The surface covered by the binder lay on a DUF559 domain-containing protein from Robiginitomaculaceae. It took in parts of the helices, a short piece of strand and the neighboring loops, and mixed hydrophobic side chains with charged ones. The binder was an antibody Fv. Nothing was measured in the laboratory: every structure and every outcome was computed.

Target sequence: MDRQTKIKLAGKLRRTQSNAEAIFWREVRGRLLAGFKFRRQVPIDKYIADFVCESIKLIVELDGHQHADAEKADMARTDVLKSKGYHVIRFWNHEVYDNLDGVIAEVLRVLEVASNREI

Starting antibody: VH: QVQLVQSGAEVKETGESLNISCKVSGNSSIYKDVSWVRQMPGNGLEWMGRIIPAISKTNYRPSFQGHVTISADKSTSTAYLQWRSLKASDTAMYYCARPGPASDDPDDDRDDVIIWGQGTMVTVSS VL: EIVMTQSPLTLPVTPGAPASISCRSSQSLEDEDGINYLDWYLQKPGQSPQLLIYLASNRASGVPDRFSGSGSGTDFTLKISRVEAEDVGVYYCMQTLGYLDFGQGTRLEIK

Computed backbone of the complex, before any changes:
């Protein structure tokens, strides 16, 4: 596989993973999810969090199945983020594709509990 | 495209009950707010309350608390505004309103806008 | 509840002339990213409110470029560079930061 083919394939893989992120983002952007402000691709310590609701210190991470060898790194990442006061919840990319309503309902449940807010 | 289709006009008498509906078609996400807005004859627009259908959570403007009930049926993507006993002062146009995308392009990051139903005229005679 | 105050409440305009409508909020509509949660609507008789401007300055699809919105924080303005007969109706500002709240409306009339 030549270098240009590798570059094209990596670009395709990144675009595929970002589709789940794009789907999730369209549901939470602009305070659409019960008025909570989400940001995406947020630097926290040495990591970049997928989605953050800073007012309640919630992080939402979307993970691909092809990252099976990253399980230990995910635990270390979560531990660092928790040490900074964040609550971290994770969904597989396929859950966003197959059960977006369930993903968003769980995020809403966590938002309601963490905010002590009338929802 | 997201569309909000409301039930037809109603002519009622004081003391009767009423249930009007707002069906969301197209992208019918059940976790986005559905608001009800009242417009009394010759007057401006007035937010009454909202529901988040996914969790059945309601919030009302205090002046409407106890006077109306907002509910939703997730399986039909329909929100409802209900009165147990209508008053003549309930004569008004009622709109539902809900966030929806400004663009269908998944790469477009711009925020959603508020999408409105066509309105339901309610006339209450004494 | 965020109190929204429009002025003027009635705006007679000669055809072809510019028009300007002010909207003030009782608290800032600007979030920590500088986004202003203020929309402008036109309601023609017998119709639903029609979106003109969203997030203070973005023109909605299909809205003529003679309409523009500006402002931030608590002070917002809708401008029509050249009023046409089809622009007659009631203009509302609406905040979307927390629930919905509306200005009283500005009735634009041709004189």

Antibody residues carry the prefix H: (heavy) or L: (light), while target residues have none. Numbering is sequential along each chain and follows no antibody convention. Each variant was built on, and compared with, the best design so far, called the baseline. The starting antibody had no reliably predicted position on the target.

The first variant had tryptophan in place of H:Asp33, leucine in place of H:Ala54 and proline in place of H:Asp104, and it appeared in the model to bind far better. A defined complex emerged. H:Leu54, in CDR-H2, lay against Asp101, Ile104 and Ala105, a helical surface suited to a nonpolar side chain. H:Trp33 grazed Leu32, and the backbone of H:Pro104 hydrogen-bonded to Arg26. The gain could not be divided among the mutations, and all three entered the baseline.

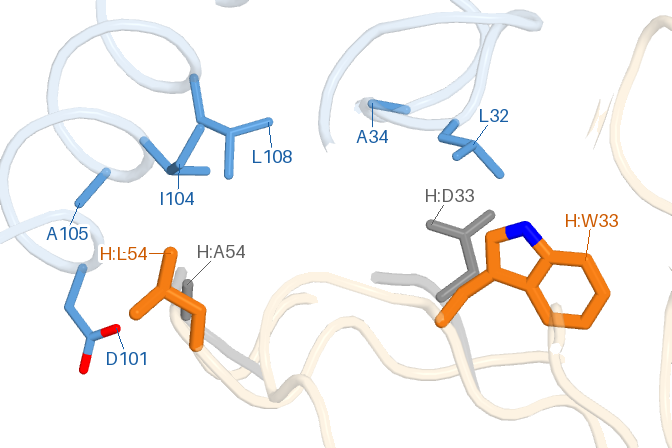
Leucine at H:54 and tryptophan at H:33 near Leu32, Ala34, Asp101, Ile104 and Ala105, with old side chains gray, new ones orange and target residues blue. The close-ups each come from a single predicted structure, whose polar contacts are dashed; a bond that most other predictions lack is treated as absent in the text.

With methionine in place of H:Arg50 and tryptophan in place of both H:Leu54 and H:Asn59, the next variant was predicted to bind far worse. It could not be placed reliably and was discarded. Tryptophan may have been too bulky for the helical surface, but the hydrogen bond from H:Asn59 to the Ile119 backbone and the light contacts of H:Arg50 had also been given up.

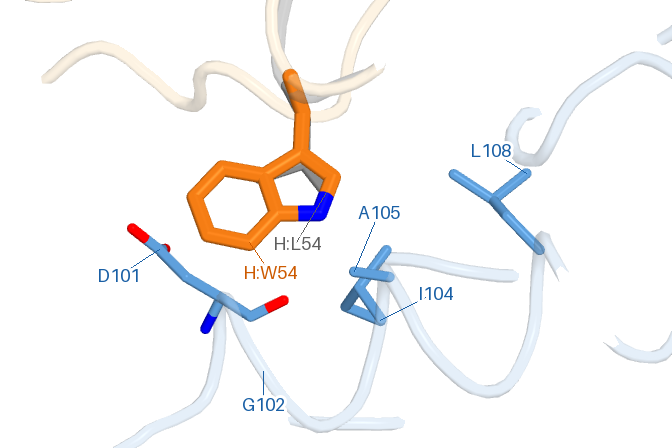
Tryptophan at H:54, laid onto the baseline pose beside Asp101, Ile104, Ala105 and Leu108.

Phenylalanine in place of H:Leu54, lysine in place of H:Ala102 and arginine in place of L:Tyr99 likely left binding unchanged. Phenylalanine covered the same residues as leucine, suggesting room for a plain aromatic ring. H:Lys102 lost alanine's packing against Arg26 and Arg29, and L:Arg99 lost a faint contact with Glu118. The baseline stood.

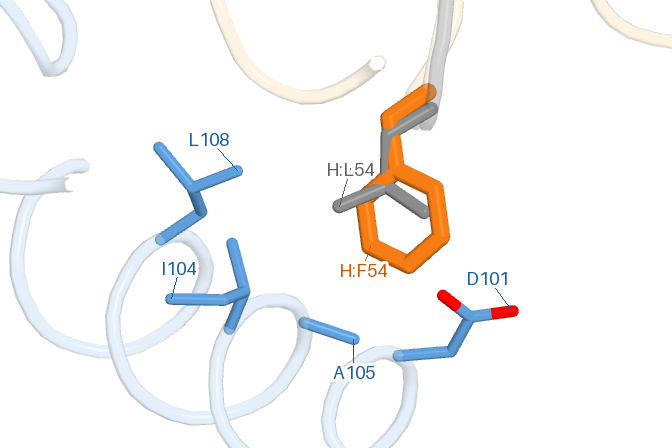
Phenylalanine at H:54 with Asp101, Ile104, Ala105 and Leu108.

The predicted consequence of aspartate in place of H:Ser29, isoleucine in place of H:Lys57 and asparagine in place of L:Tyr37 was greatly weakened binding. No dependable complex remained, and none of these was kept. The serine had hydrogen-bonded to Glu27, which an aspartate might repel. The lysine had rested on Ile119, and the tyrosine had both packed against and hydrogen-bonded to Arg31. Any of these losses could have mattered.

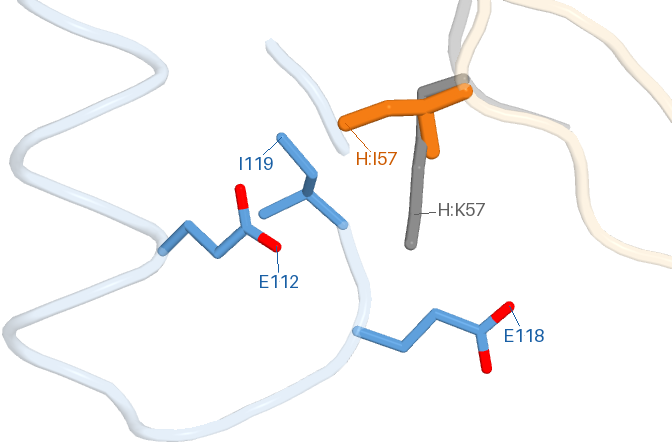
Isoleucine at H:57, laid onto the baseline pose near Glu112, Glu118 and Ile119.

Asparagine in place of H:Lys32, on its own, gave a far better binder in the prediction. In CDR-H1, the lysine had only brushed Glu27, whereas asparagine settled against Leu32. A shorter, neutral side chain was probably easier to accommodate beside that hydrophobic residue. H:Ile52 shifted from Ala34 to Ile119, and CDR-H3 lost contacts with Gly30 and Arg40. This became the baseline.

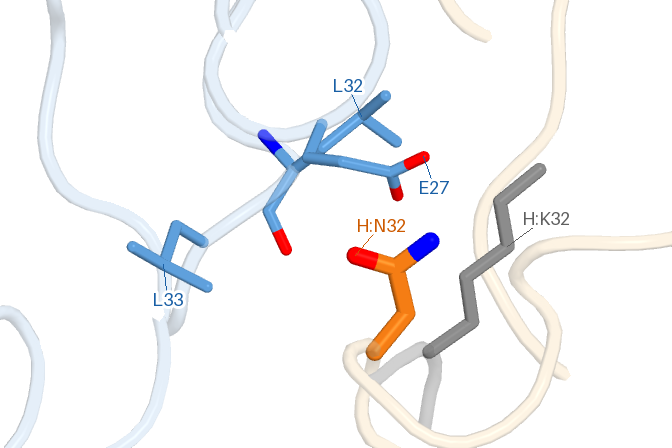
Asparagine at H:32 with Glu27, Leu32 and Leu33.

Computed affinity fell sharply with tyrosine in place of H:Leu54, alanine in place of L:Asp31 and asparagine in place of L:Asp33. Tyrosine retained Ala105 but lost Asp101 and Ile104. The CDR-L1 aspartates had formed salt bridges with Arg31, Lys37 and Arg39, which neutral replacements could not reproduce. Since phenylalanine had been tolerated at H:54, ring bulk alone was an unlikely cause; the added hydroxyl or the lost charges were more plausible. The variant was dropped.

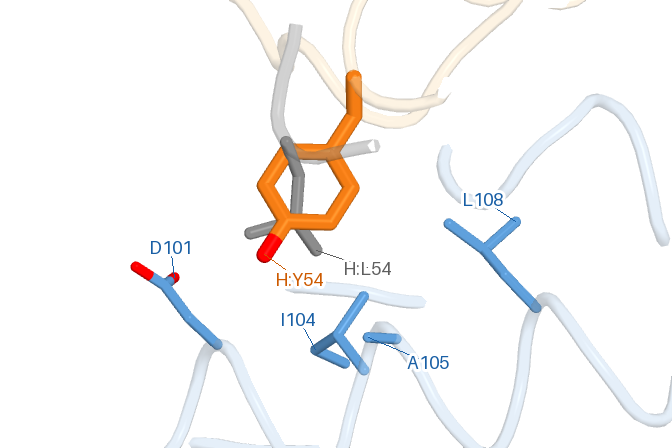
Tyrosine at H:54 with Asp101, Ile104, Ala105 and Leu108.

A variant with tyrosine in place of H:Asn32, valine in place of H:Ile55 and leucine in place of H:Pro101 was modeled as binding better. H:Tyr32 kept the Leu32 contact and added packing and a hydrogen bond with Glu27, as suits a ring with a polar tip. H:Leu101 lay against Arg29 and Leu32, where proline had only skimmed Arg29. Valine, like isoleucine, covered Ala105 and Leu108. Fuller burial of Leu32 may have helped, though no mutation was isolated. All three were carried forward.

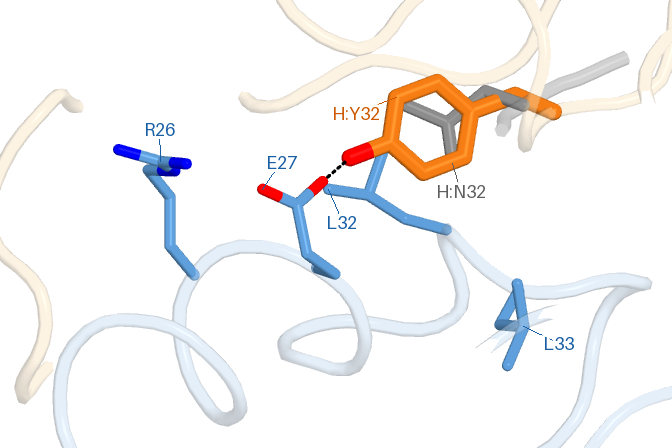
Tyrosine at H:32 with Arg26, Glu27, Leu32 and Leu33.

According to the prediction, valine in place of H:Ile52, serine in place of H:Pro106 and asparagine in place of H:Asp107 made no real difference. The shorter valine scarcely reached Leu108. In CDR-H3, glancing contacts gave way to a hydrogen bond from the H:Ser106 backbone to Arg29 and packing of H:Asn107 on Trp25, while the bonds to Arg31 were reshuffled. Gains and losses perhaps canceled, and the baseline was retained.

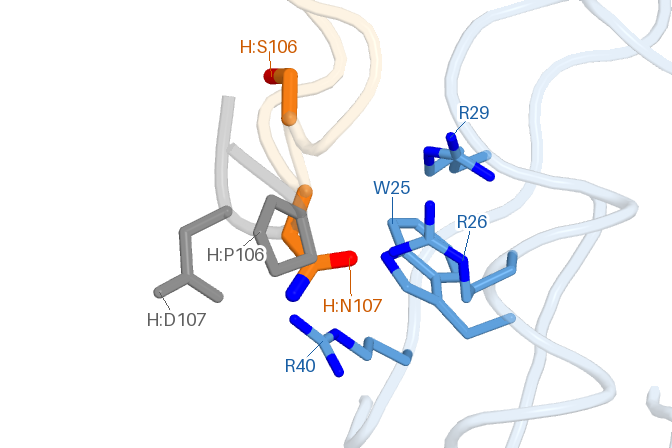
Serine at H:106 and asparagine at H:107 near Trp25, Arg26, Arg29 and Arg40.

For leucine in place of L:Tyr99, the likely result was no change in binding. The tyrosine, in CDR-L3, had only grazed Arg117, Glu118 and Ile119 at the target's C-terminus, and leucine made no lasting contact. This edge of the interface apparently contributed little, and the mutation was not adopted.

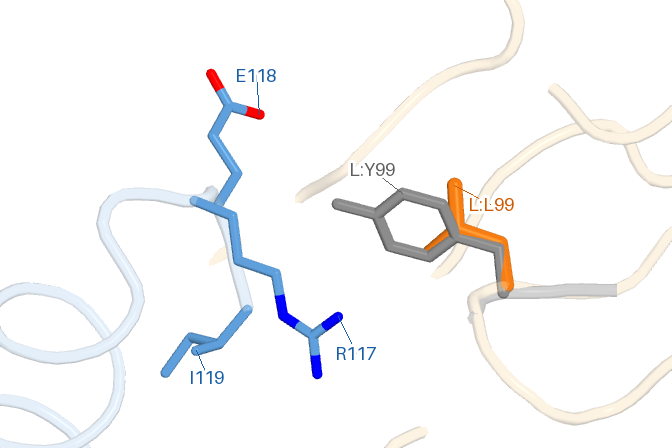
Leucine at L:99 near Arg117, Glu118 and Ile119.

Proline in place of H:Tyr31, tryptophan in place of L:Asp33 and aspartate in place of L:Tyr99 were predicted to weaken binding greatly. H:Tyr31 had packed against Glu27, Leu100, Asp101 and Ile104 and hydrogen-bonded to both the side chain and backbone of Asp101. Proline kept only Ile104. L:Trp33 rested on Arg39 and Glu54 but forfeited the salt bridges to Lys37 and Arg39, and L:Asp99 made no stable contact. The first two mutations were the likelier causes, and the baseline stood.

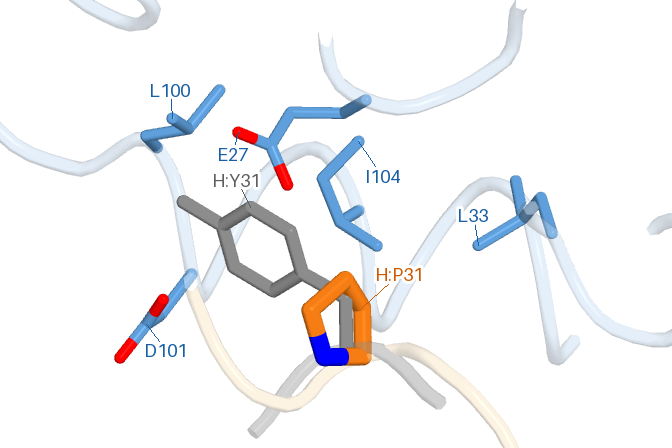
Proline at H:31 with Glu27, Leu33, Leu100, Asp101 and Ile104.

Aspartate in place of H:Pro104, restoring the original residue, preserved predicted binding. The proline no longer had a stable target contact, and aspartate merely brushed Arg29. H:Asp112 lost its salt bridge to Arg31, while the H:Ser103 backbone gained a hydrogen bond to Arg29. Proline thus seemed dispensable in this background, although it stayed in the baseline.

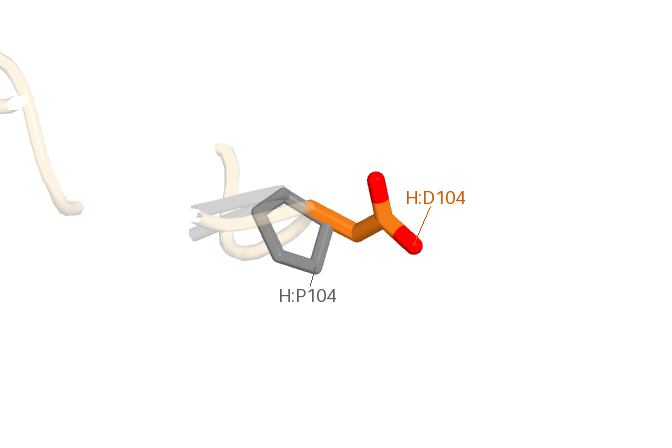
Aspartate at H:104, with no target residue close enough to be drawn.

Computed affinity was maintained with tyrosine in place of H:Asp108, glutamine in place of L:Thr96 and lysine in place of L:Gly98. Neither H:Asp108 nor L:Gly98 had engaged the target. H:Tyr108 bonded to Arg29 through its backbone, and L:Lys98 grazed Glu118. The backbone hydrogen bonds from L:96 and L:97 to Arg31 disappeared, suggesting that they were replaceable. The baseline did not change.

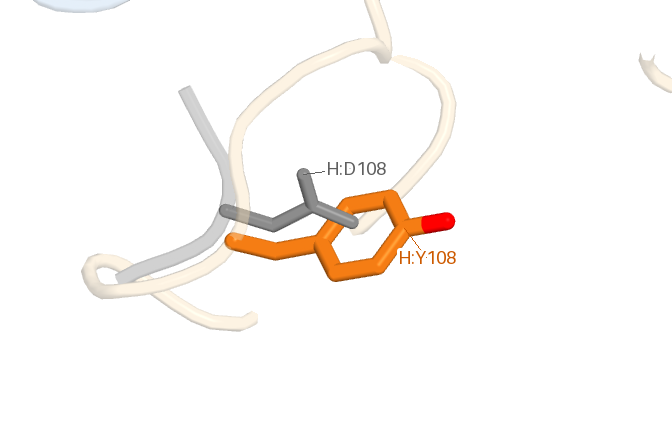
Tyrosine at H:108, with no target residue close enough to be drawn.

Serine in place of H:Tyr31, tryptophan in place of L:Tyr37 and asparagine in place of L:Thr96 appeared in the model to impair binding severely. Serine hydrogen-bonded to Glu27 but no longer reached Leu100, Asp101 or Ile104. Tryptophan kept the packing on Arg31 and added Gly30. L:Asn96 lost a backbone bond to Arg31, as the tolerated glutamine had. Suspicion therefore fell mainly on the loss of H:Tyr31, and the variant was set aside.

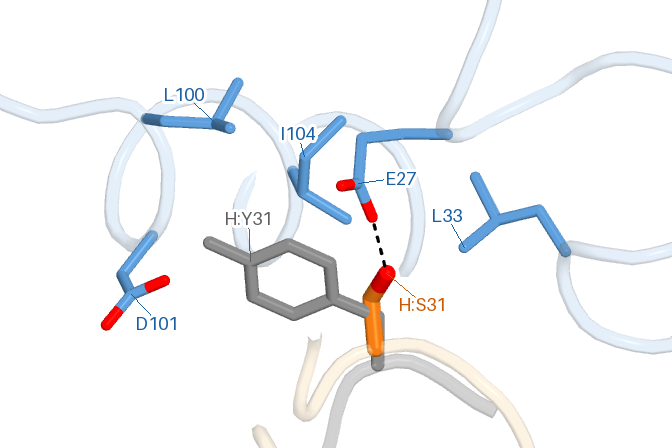
Serine at H:31 with Glu27, Leu33, Leu100, Asp101 and Ile104.

With lysine in place of H:Leu54, serine in place of L:Tyr37 and arginine in place of L:Tyr99, predicted binding was far worse. No reliable complex formed, and the baseline was kept. Arginine at L:99 had been tolerated earlier, so the likelier causes were a charge set against Ile104 and Ala105, or the removal of the ring that lay on Arg31.

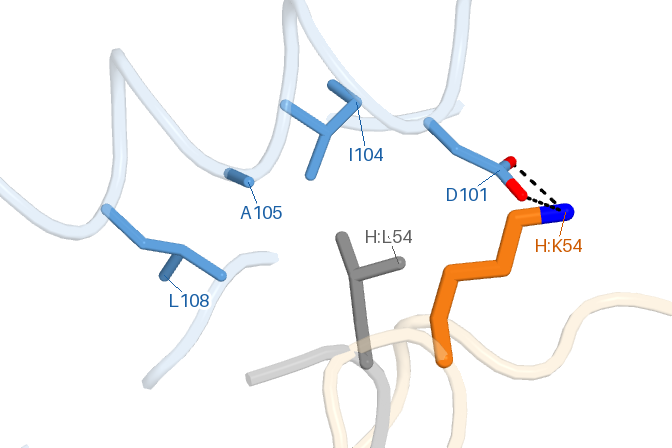
Lysine at H:54, laid onto the baseline pose beside Asp101, Ile104, Ala105 and Leu108.

The best design overall was the seventh variant, which carried H:Tyr32, H:Trp33, H:Leu54, H:Val55, H:Leu101 and H:Pro104. It had a confidently modeled interface and was predicted to bind far better than the starting antibody.

Final antibody: VH: QVQLVQSGAEVKETGESLNISCKVSGNSSIYYWVSWVRQMPGNGLEWMGRIIPLVSKTNYRPSFQGHVTISADKSTSTAYLQWRSLKASDTAMYYCARPGLASPDPDDDRDDVIIWGQGTMVTVSS VL: EIVMTQSPLTLPVTPGAPASISCRSSQSLEDEDGINYLDWYLQKPGQSPQLLIYLASNRASGVPDRFSGSGSGTDFTLKISRVEAEDVGVYYCMQTLGYLDFGQGTRLEIK

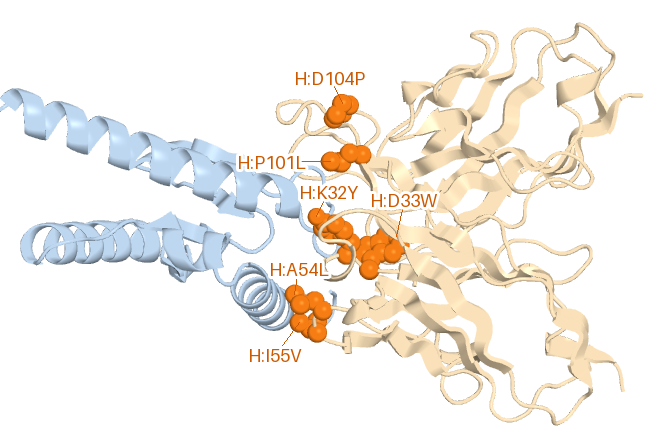
The final complex, with the target pale blue, the antibody pale orange and the side chains that differ from the start as orange spheres.

The predictions favored nonpolar cover for the helical surface at Ile104, Ala105 and Leu108: leucine or phenylalanine at H:54, with aliphatic residues at H:52 and H:55. They favored tyrosine at H:31, combining packing with hydrogen bonds to Asp101, and neutral side chains around Leu32, notably tyrosine at H:32 and leucine at H:101. The basic residues were matched by aspartates at L:31 and L:33, facing Lys37 and Arg39, and by tyrosine at L:37, lying on Arg31. H:Lys57 paired with Glu112. By contrast, H:104, L:99 and several outlying CDR-H3 positions accepted changes without benefit.

The predictions disfavored lysine at H:32, small residues at H:31 or L:37, loss of the CDR-L1 negative charges, and tryptophan, tyrosine or lysine at H:54. Only the first of these was tested alone, so the others remain inferences from combined mutations.